The target is cyanophycinase from Sphingopyxis.

Target sequence: MSARPGPLFVIGGHEDKEGGRKILGAIAAELGEGTLVVATIASAKRDGYFEAYCKGFAPLGVGRLVELYLDDRDQAGDPARARMIDQAGGIFFTGGDQSRLMTLIKDTPIDTAVRALHERGGLVAGTSAGASAQGETMLVGGGGEETPRIGDIKLAPGLGLIPDSIIDQHFAERGRIGRLVGAVAHCPRCLGIGIDEDTALRIEAGTARVIGSGGVTIVDASRAIHSNAAGATPAATVSLHGATLHALGEGDRFDLTARIPGAD

Starting nanobody, numbered sequentially along the chain: QVQLQESGGGLVQAGGSLRLSCAASGSISSINGMGWYRQAPGKQREFVAISLRQTEVYAGSVKGRFTISRDNAKNTVYLQMNSLEPEDTAVYYCNVMNRNSDYWGQGTQVTVSA

Predicted starting complex, target first:
């Protein structure tokens, strides 16, 4: 049987680690007996994130976890670190700074190993910064609650596991709709995906499903008739006409290629 | 409905060693993790070590000095504490995790004299 790309879990942040653990439980169920690599790379120092996820996953039957941390980009070239991923059933990217994460791993053997893991059916999960990193393009600047202005929107490449996407996180809780619209105005081809706290998209074979207590907001500008991002000064307010918005709740599905929602 | 029996605490001079044990009994049919926490006077309970089936994790303050191990046939977790320091003085609590449930022992006192 040919290998098929594995599931992606794209988590908006602050997922439940003590109560029902719905998102972690789904990850544990699909991981099975495999090793979970917990990549704490987005954090500037080791602040107990690995220990927290070991505690969070322990009741769910995940018995083999290893921490992957990098002090610098040279360490991302170490074959032993890539081998950790090669031998894993899944990888979980913790929160922190997605710019740090991508600066350390983009175009390194780690980046290659993550893609190979996904392509051979392994699980890739990420929360907050680790969610944003899974997209093709990351939103790395811009305030959430302010009027979106052209010059405030900053984009950078992500891991590219989800083609034609921009993923935002802590979405409702930090009022980030404006900056997501701004990001999509800068990349009308990209599907804007805002994920609330304690909420995830599970993506497999181009189909997404919502898990968790919050919602997912989709901004689709593929049929937009106007964006001012190319021609306006940095101080100009973002202008985007004709985008489609979807608000998705738990159990809803979304076809990422056809861009069609479905109810559970 | 899990009962925990801790033992092995006591008084020891700085630089010495102790070994703690915690045996679990009762409704134990899916223990996923066993570990140790500690609480010094006037401080909050803090993580020390946890043993999963194939992973051991240590707090930074004890790494290299403490070793956790398990005997799964006996549902018993051990904490070997070497190179003890006065700052290790605390009540040590056994923790057993089973399908979204935490069970805690009564605690055993460890006192490290200067």
């Amino acid at each position: 049987m040919s290998a098929r790309p594995g599931p992606l879990f794209v988590i908006g942040g602050h997922e439940d680690k003590e109560g029902g653990r719905k998102i972690l439980g789904a990850i544990a169920a699909e991981l099975g007996e495999g090793t979970l690599v917990v990549a704490t790379i987005a954090s500037a120092k080791r602040d107990g994130y690995f220990e927290a996820y070991c505690k969070g996953f322990a009741p769910l039957g995940v018995g083999r976890l290893v921490e992957l941390y990098l002090d610098d980009r040279d360490q991302a070239g170490d074959p032993a670190r890539a081998r950790m991923i090669d031998q894993a059933g899944g990888i979980f990217f913790t929160g922190g700074d997605q710019s740090r994460l991508m600066t350390l791993i983009k175009d390194t053997p780690i980046d290659t190993a993550v893609r190979a893991l996904h392509e051979r059916g392994g699980l890739v999960a990420g929360t907050s910064a680790g969610a944003s990193a899974q997209g093709e393009t990351m939103l790395v600047g811009g305030g959430g609650e302010e009027t979106p202005r052209i010059g405030d929107i900053k984009l950078a490449p992500g891991l590219g596991l989800i083609p034609d996407s921009i993923i935002d996180q802590h979405f409702a809780e930090r009022g980030r709709i404006g900056r997501l619209v701004g990001a999509v105005a800068h990349c009308p081809r990209c599907l804007g995906i805002g994920i609330d706290e304690d909420t995830a998209l599970r993506i497999e074979a181009g189909t997404a499903r919502v898990i968790g207590s919050g919602g997912v907001t989709i901004v689709d500008a593929s049929r937009a008739i106007h964006s001012n991002a190319a021609g306006a000064t940095p101080a100009a307010t973002v202008s985007l006409h004709g985008a489609t918005l979807h608000a998705l709740g738990e159990g809803d599905r979304f076809d990422l290629t056809a861009r069609i929602p479905g109810a559970d | 409905q899990v009962q925990l029996q801790e033992s092995g605490g006591g008084l020891v001079q700085a630089g010495g060693s102790l070994r703690l044990s915690c045996a679990a009994s009762g409704s134990i049919s899916s223990i996923n993790g066993m570990g140790w926490y500690r609480q010094a006077p006037g401080k909050q309970r803090e993580f020390v070590a946890i043993s999963l089936r194939q992973t051991e994790v240590y707090a930074g303050s004890v790494k290299g000095r403490f070793t956790i191990s398990r005997d799964n046939a006996k549902n018993t977790v051990y904490l070997q504490m070497n190179s003890l320091e006065p700052e290790d003085t605390a009540v040590y609590y056994c923790n057993v995790m089973n399908r979204n449930s935490d069970y805690w022992g009564q605690g055993t006192q460890v006192t490290v004299s200067a």

All structures and binding effects described here are computed predictions, not measurements.

## Position 32

What does N32R do in the binder's CDR1?

Result: Predicted binding is weaker, so the starting design remains the current lead. Asn32 rests against target Ala58 and Pro59 and hydrogen-bonds to their backbone. The variant has no reliable pose; arginine may be too long for this close fit.

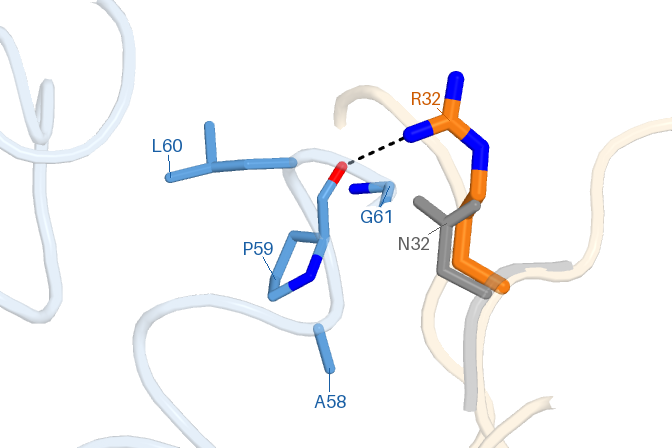
N32R beside target Ala58 and Pro59, with the old side chain gray, the new one orange and target residues blue. These views use one predicted model apiece and draw its polar contacts as dashes; the text goes by what most predictions agree on, which may be fewer bonds.

## CDR2 and position 99

How do L52V, Q54D, T55M and R99S fare together?

Result: The variant underperforms in silico. In the lead, binder Leu52 touches target Ala58 and Gly63, while Gln54 and Thr55 hydrogen-bond along the target's Gly63–Leu65 stretch. Binder Arg99 only grazes the target. No dependable pose emerges, and no single mutation can be blamed.

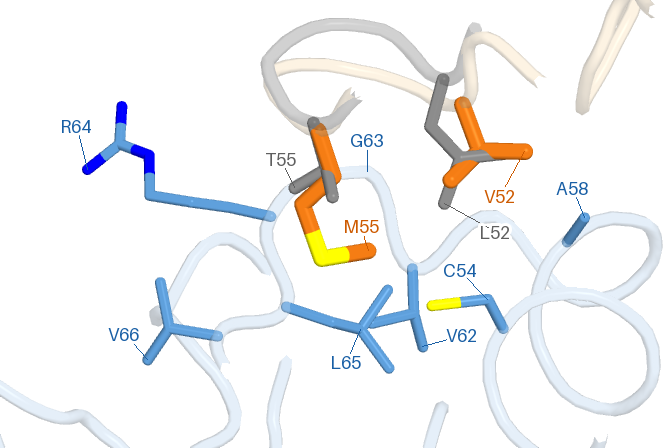
T55M and L52V overlaid on the lead's pose, near target Ala58, Gly63 and Leu65.

## Positions 32, 57 and 58

What if N32R comes with V57I and Y58W?

Result: The calculation disfavors the trio. Binder Val57 lies against the target helix at Phe50, Glu51 and Cys54, and Tyr58 brushes target Glu51. All three side chains grow and the pose becomes uncertain, though N32R alone also has that effect.

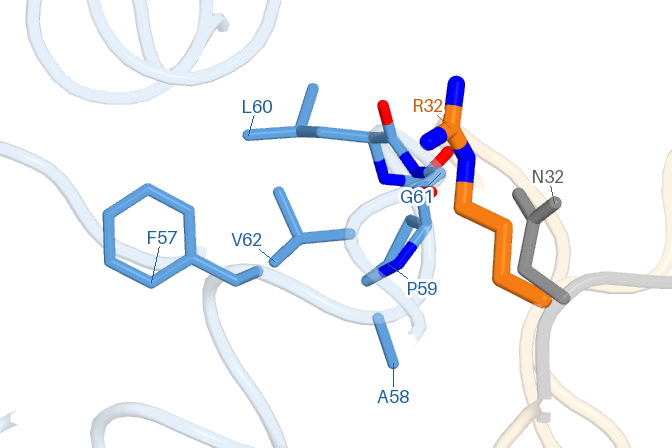
N32R overlaid on the lead's pose, near target Ala58 and Pro59.

## Position 54

What comes of Q54Y in CDR2?

Result: Predicted binding is stronger, and this variant becomes the current lead. Binder Tyr54 keeps the backbone-to-backbone hydrogen bond with target Gly63 and lies against both Gly63 and Arg64. Gln54's hydrogen bond to Arg64 disappears, as does binder Arg53's to target Gly61. The broad aromatic face probably more than compensates.

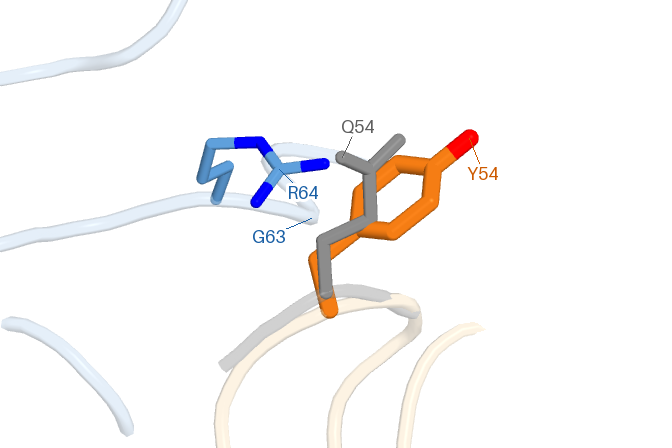
Q54Y beside target Gly63 and Arg64.

## Position 54 and CDR3

How does the binder respond to Y54R, N98V, N100P and D102L?

Result: It underperforms badly in silico, with no trustworthy pose. Y54R replaces the ring with a positive charge that target Arg64 might repel. The three CDR3 positions make little or no contact, but their mutations could reshape the loop.

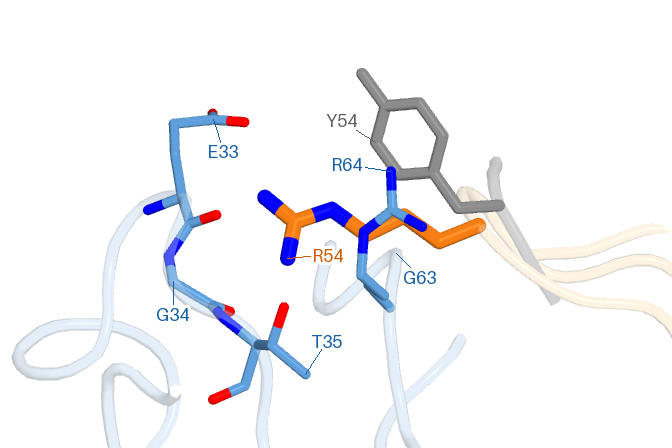
Y54R overlaid on the lead's pose, near target Gly63 and Arg64.

## Position 57

What does V57G change in CDR2?

Result: The calculation strongly favors it, making it the current lead. Val57 touched target Glu51 and Cys54; glycine merely grazes Glu51. Binder Ile50 now reaches target Cys54, and binder Asn32 shifts its hydrogen bonding from target Pro59 to the Ala58 and Val62 backbone. Removing the side chain plausibly lets the binder settle better against the helix.

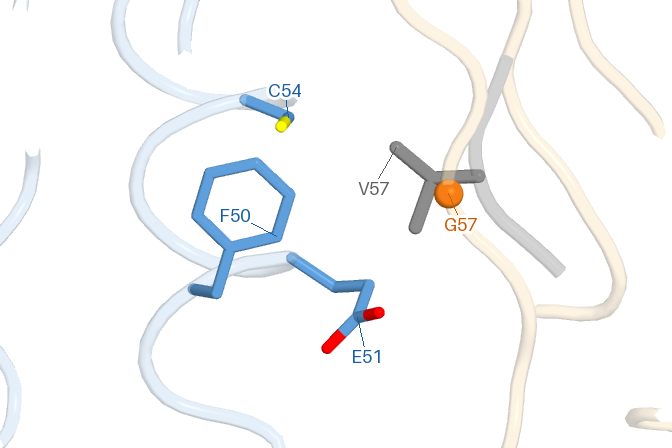
V57G beside target Phe50, Glu51 and Cys54.

## Position 50

What happens with I50Q in CDR2?

Result: Predicted binding is much weaker. Binder Ile50 nestles against target Cys54 and Lys55, and with glutamine the binder cannot be placed reliably. A polar amide likely suits this spot less well than a branched hydrocarbon.

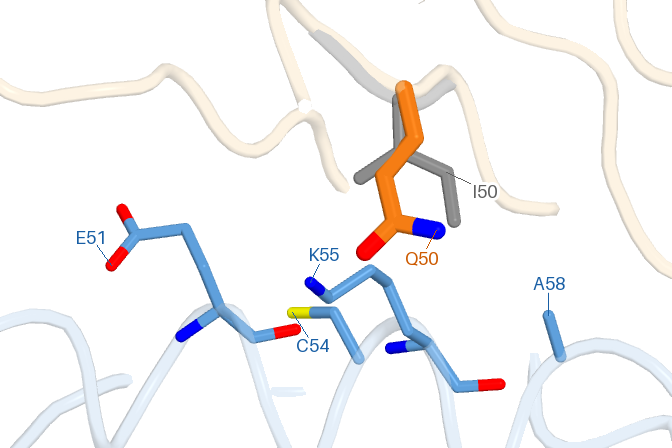
I50Q overlaid on the lead's pose, near target Cys54 and Lys55.

## CDR1 and CDR2

How do G33K, I50P, T55W and Y58V act together?

Result: The set is heavily disfavored by the calculation, and its pose is unresolved. It removes binder Ile50's helix-facing side chain and Thr55, which touches target Phe50 and Leu65 and hydrogen-bonds to Leu65's backbone. Lysine may also crowd target Ala58. These effects cannot be separated.

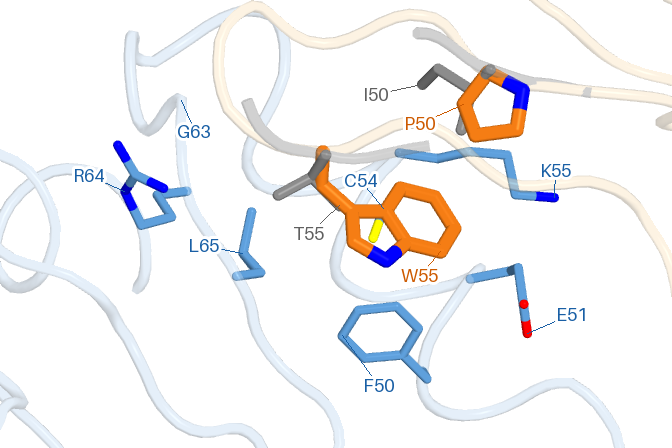
T55W and I50P overlaid on the lead's pose, near target Phe50, Cys54, Lys55 and Leu65.

## Position 98

What does N98T do in CDR3?

Result: It underperforms the current lead in silico. Either residue only skims target Pro59. Binder Arg99 loses its backbone hydrogen bond to Pro59, while binder Asn32 trades its bonds to target Ala58 and Val62 for Pro59. The cost therefore seems indirect.

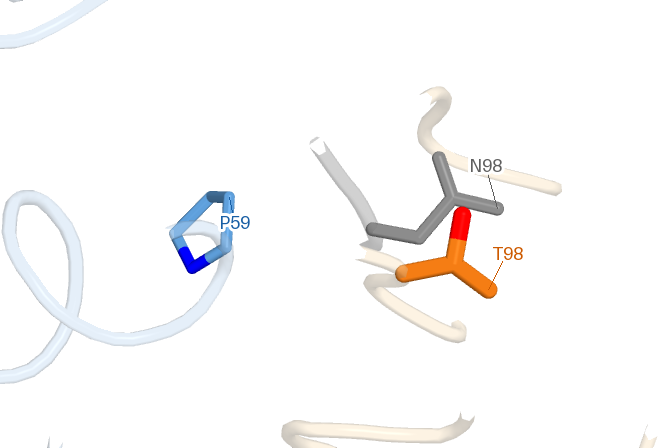
N98T beside target Pro59.

## Positions 33, 56 and 98

What if G33A and E56A accompany N98T?

Result: This variant is favored by the calculation and becomes the current lead. Binder Ala33 presses on target Ala58, which glycine hardly reached, while positions 56 and 98 stay peripheral. Binder Asn32 again shifts to target Pro59, and Ile50 leaves target Cys54. Since N98T alone underperforms, the gain presumably involves one or both alanines.

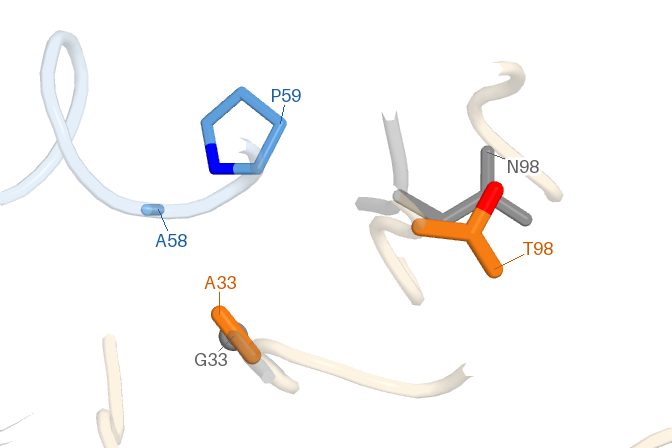
G33A and N98T beside target Ala58 and Pro59.

## Position 32 and CDR2

What follows from N32D, I50P, T55P and G57E?

Result: Predicted binding is far weaker, with no credible pose. Proline cannot donate a hydrogen bond like binder Thr55's to target Leu65, nor can charged aspartate's side chain replace Asn32's to target Pro59. Binder Glu57 would also face the like charge of target Glu51. Any of these could contribute.

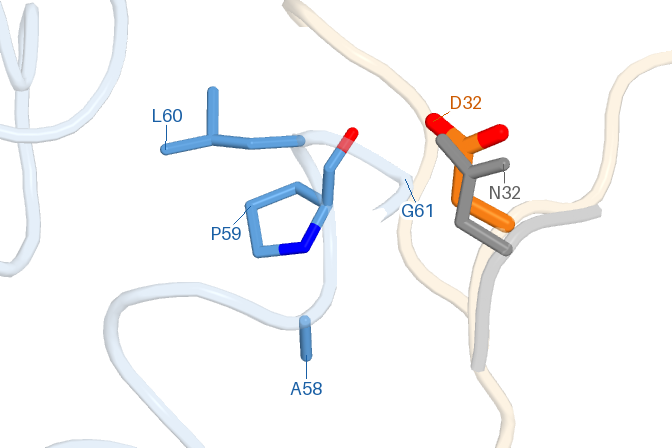
N32D overlaid on the lead's pose, near target Pro59 and Gly61.

## Position 97

How does M97H fare in CDR3?

Result: Predicted binding is essentially unchanged, and the lead keeps methionine. Both side chains cover target Ala58 and Pro59, suggesting that a ring and a flexible chain serve about equally here.

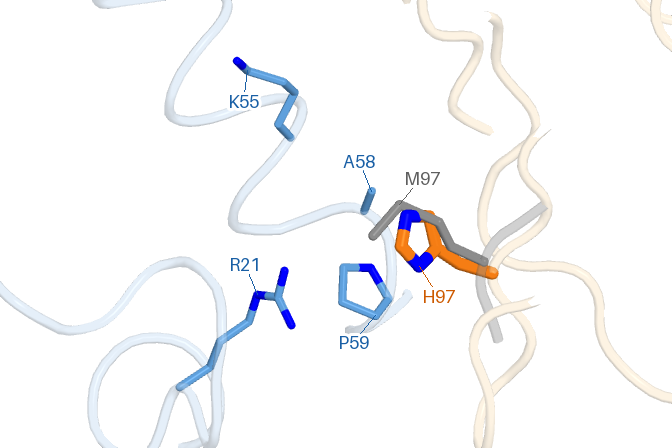
M97H beside target Ala58 and Pro59.

## Positions 50, 54 and 97

What about I50M, Y54R and M97Q?

Result: The calculation strongly disfavors them, and the pose is uncertain. They alter three contacts at once: binder Ile50 with target Lys55, Tyr54 with target Gly63 and Arg64, and Met97 with target Ala58 and Pro59. Y54R is again suspect, but is never tested alone.

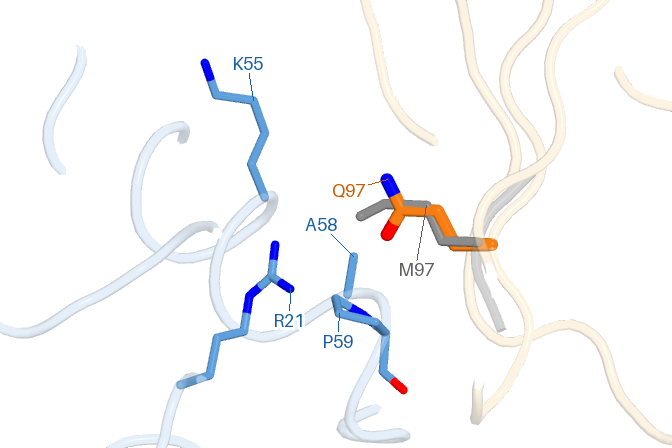
M97Q overlaid on the lead's pose, near target Ala58 and Pro59.

## CDR1 and CDR3

What do I28T, S30G, M97H and D102E do together?

Result: The variant outperforms in silico and becomes the current lead. Binder His97 retains methionine's contacts, and the other three positions make no steady ones. Binder Ile50 regains target Cys54, while Leu52 loses target Gly63. With M97H neutral alone, the contacts do not clearly explain the gain.

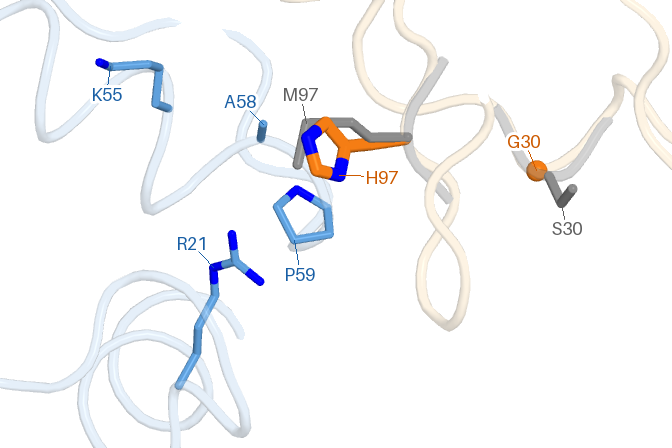
M97H and S30G, with target Ala58 and Pro59.

## Position 57 again

What is the effect of G57N?

Result: Predicted binding is much weaker. Binder Asn57 gains contact with target Phe50 and Cys54, and binder Leu52 and Thr55 pick up target Gly63 and Arg64. However, binder Ile50 loses target Cys54 and Lys55, and framework Phe47 loses Lys55. As with valine, a side chain here appears to obstruct better packing.

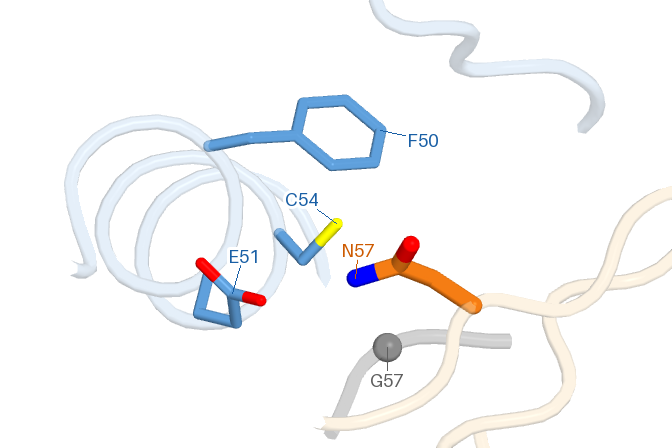
G57N beside target Phe50, Glu51 and Cys54.

## Position 55

What does T55Y do in CDR2?

Result: It underperforms by a wide margin in silico, leaving no well-defined pose. Binder Thr55 fits against target Phe50 and Leu65 while hydrogen-bonding to Leu65's backbone. Tyrosine is probably too bulky for that arrangement.

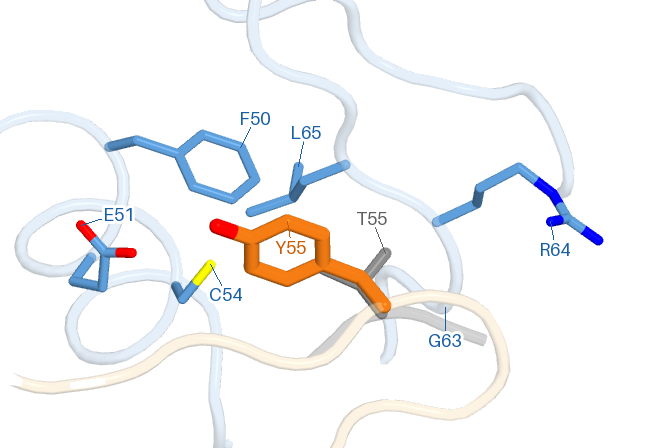
T55Y overlaid on the lead's pose, near target Phe50 and Leu65.

## Positions 33, 54, 56 and 97

How do A33M, Y54N, A56W and H97E fare?

Result: They are strongly disfavored by the calculation, with no reliable placement. The binder gains bulk near target Ala58 and Phe50, loses its ring on target Arg64, and brings a charge to target Ala58 and Pro59. Which matters most is unknown.

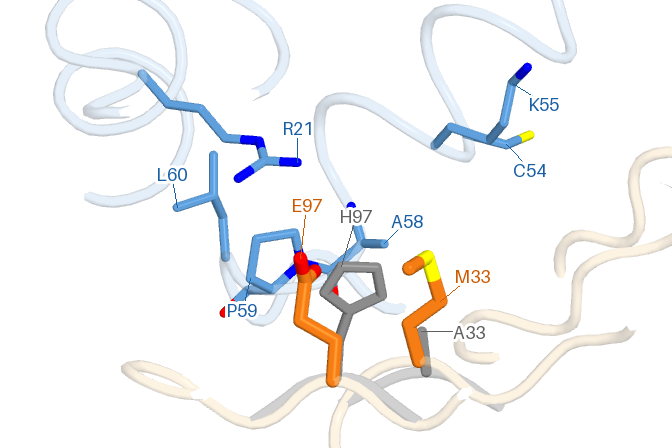
H97E and A33M overlaid on the lead's pose, near target Ala58 and Pro59.

## What the predictions favor

The best design carries I28T, S30G, G33A, Q54Y, E56A, V57G, M97H, N98T and D102E. Its modelled interface is confident, and its predicted binding is much stronger than the starting design's.

Final sequence: QVQLQESGGGLVQAGGSLRLSCAASGSTSGINAMGWYRQAPGKQREFVAISLRYTAGYAGSVKGRFTISRDNAKNTVYLQMNSLEPEDTAVYYCNVHTRNSEYWGQGTQVTVSA

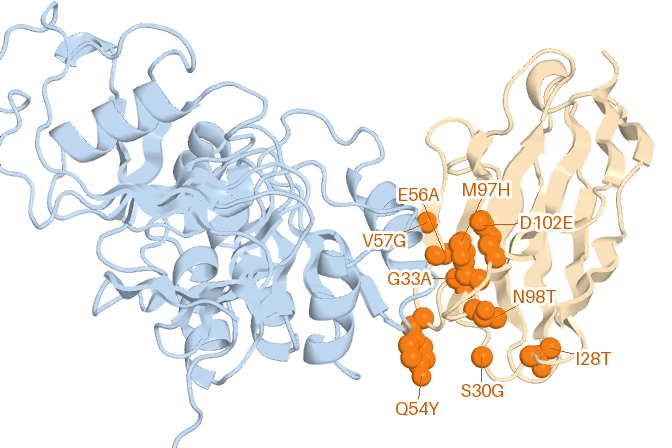
The final complex, with the target pale blue, the binder pale orange and side chains that differ from the start as orange spheres.

Against the target helix, the predictions favor hydrophobic Ile50 on target Cys54 and Lys55, with glycine at binder position 57 leaving room. From the framework, Phe47 covers target Glu51 and Lys55, and Lys63 forms a salt bridge with Glu51.

Along target Gly63–Leu65, they favor aromatic Tyr54 and small, hydrogen-bonding Thr55, flanked by binder Leu52 and Arg53. Around target Ala58 and Pro59, they favor the binder's compact amide Asn32 and either methionine or histidine at 97. Small Ala33 fits here too, though its benefit is not isolated.

Single mutations argue against arginine at binder position 32, glutamine at 50, tyrosine at 55, and valine or asparagine at 57. Prolines in CDR2 and arginine at 54 also look risky, but appear only in combinations.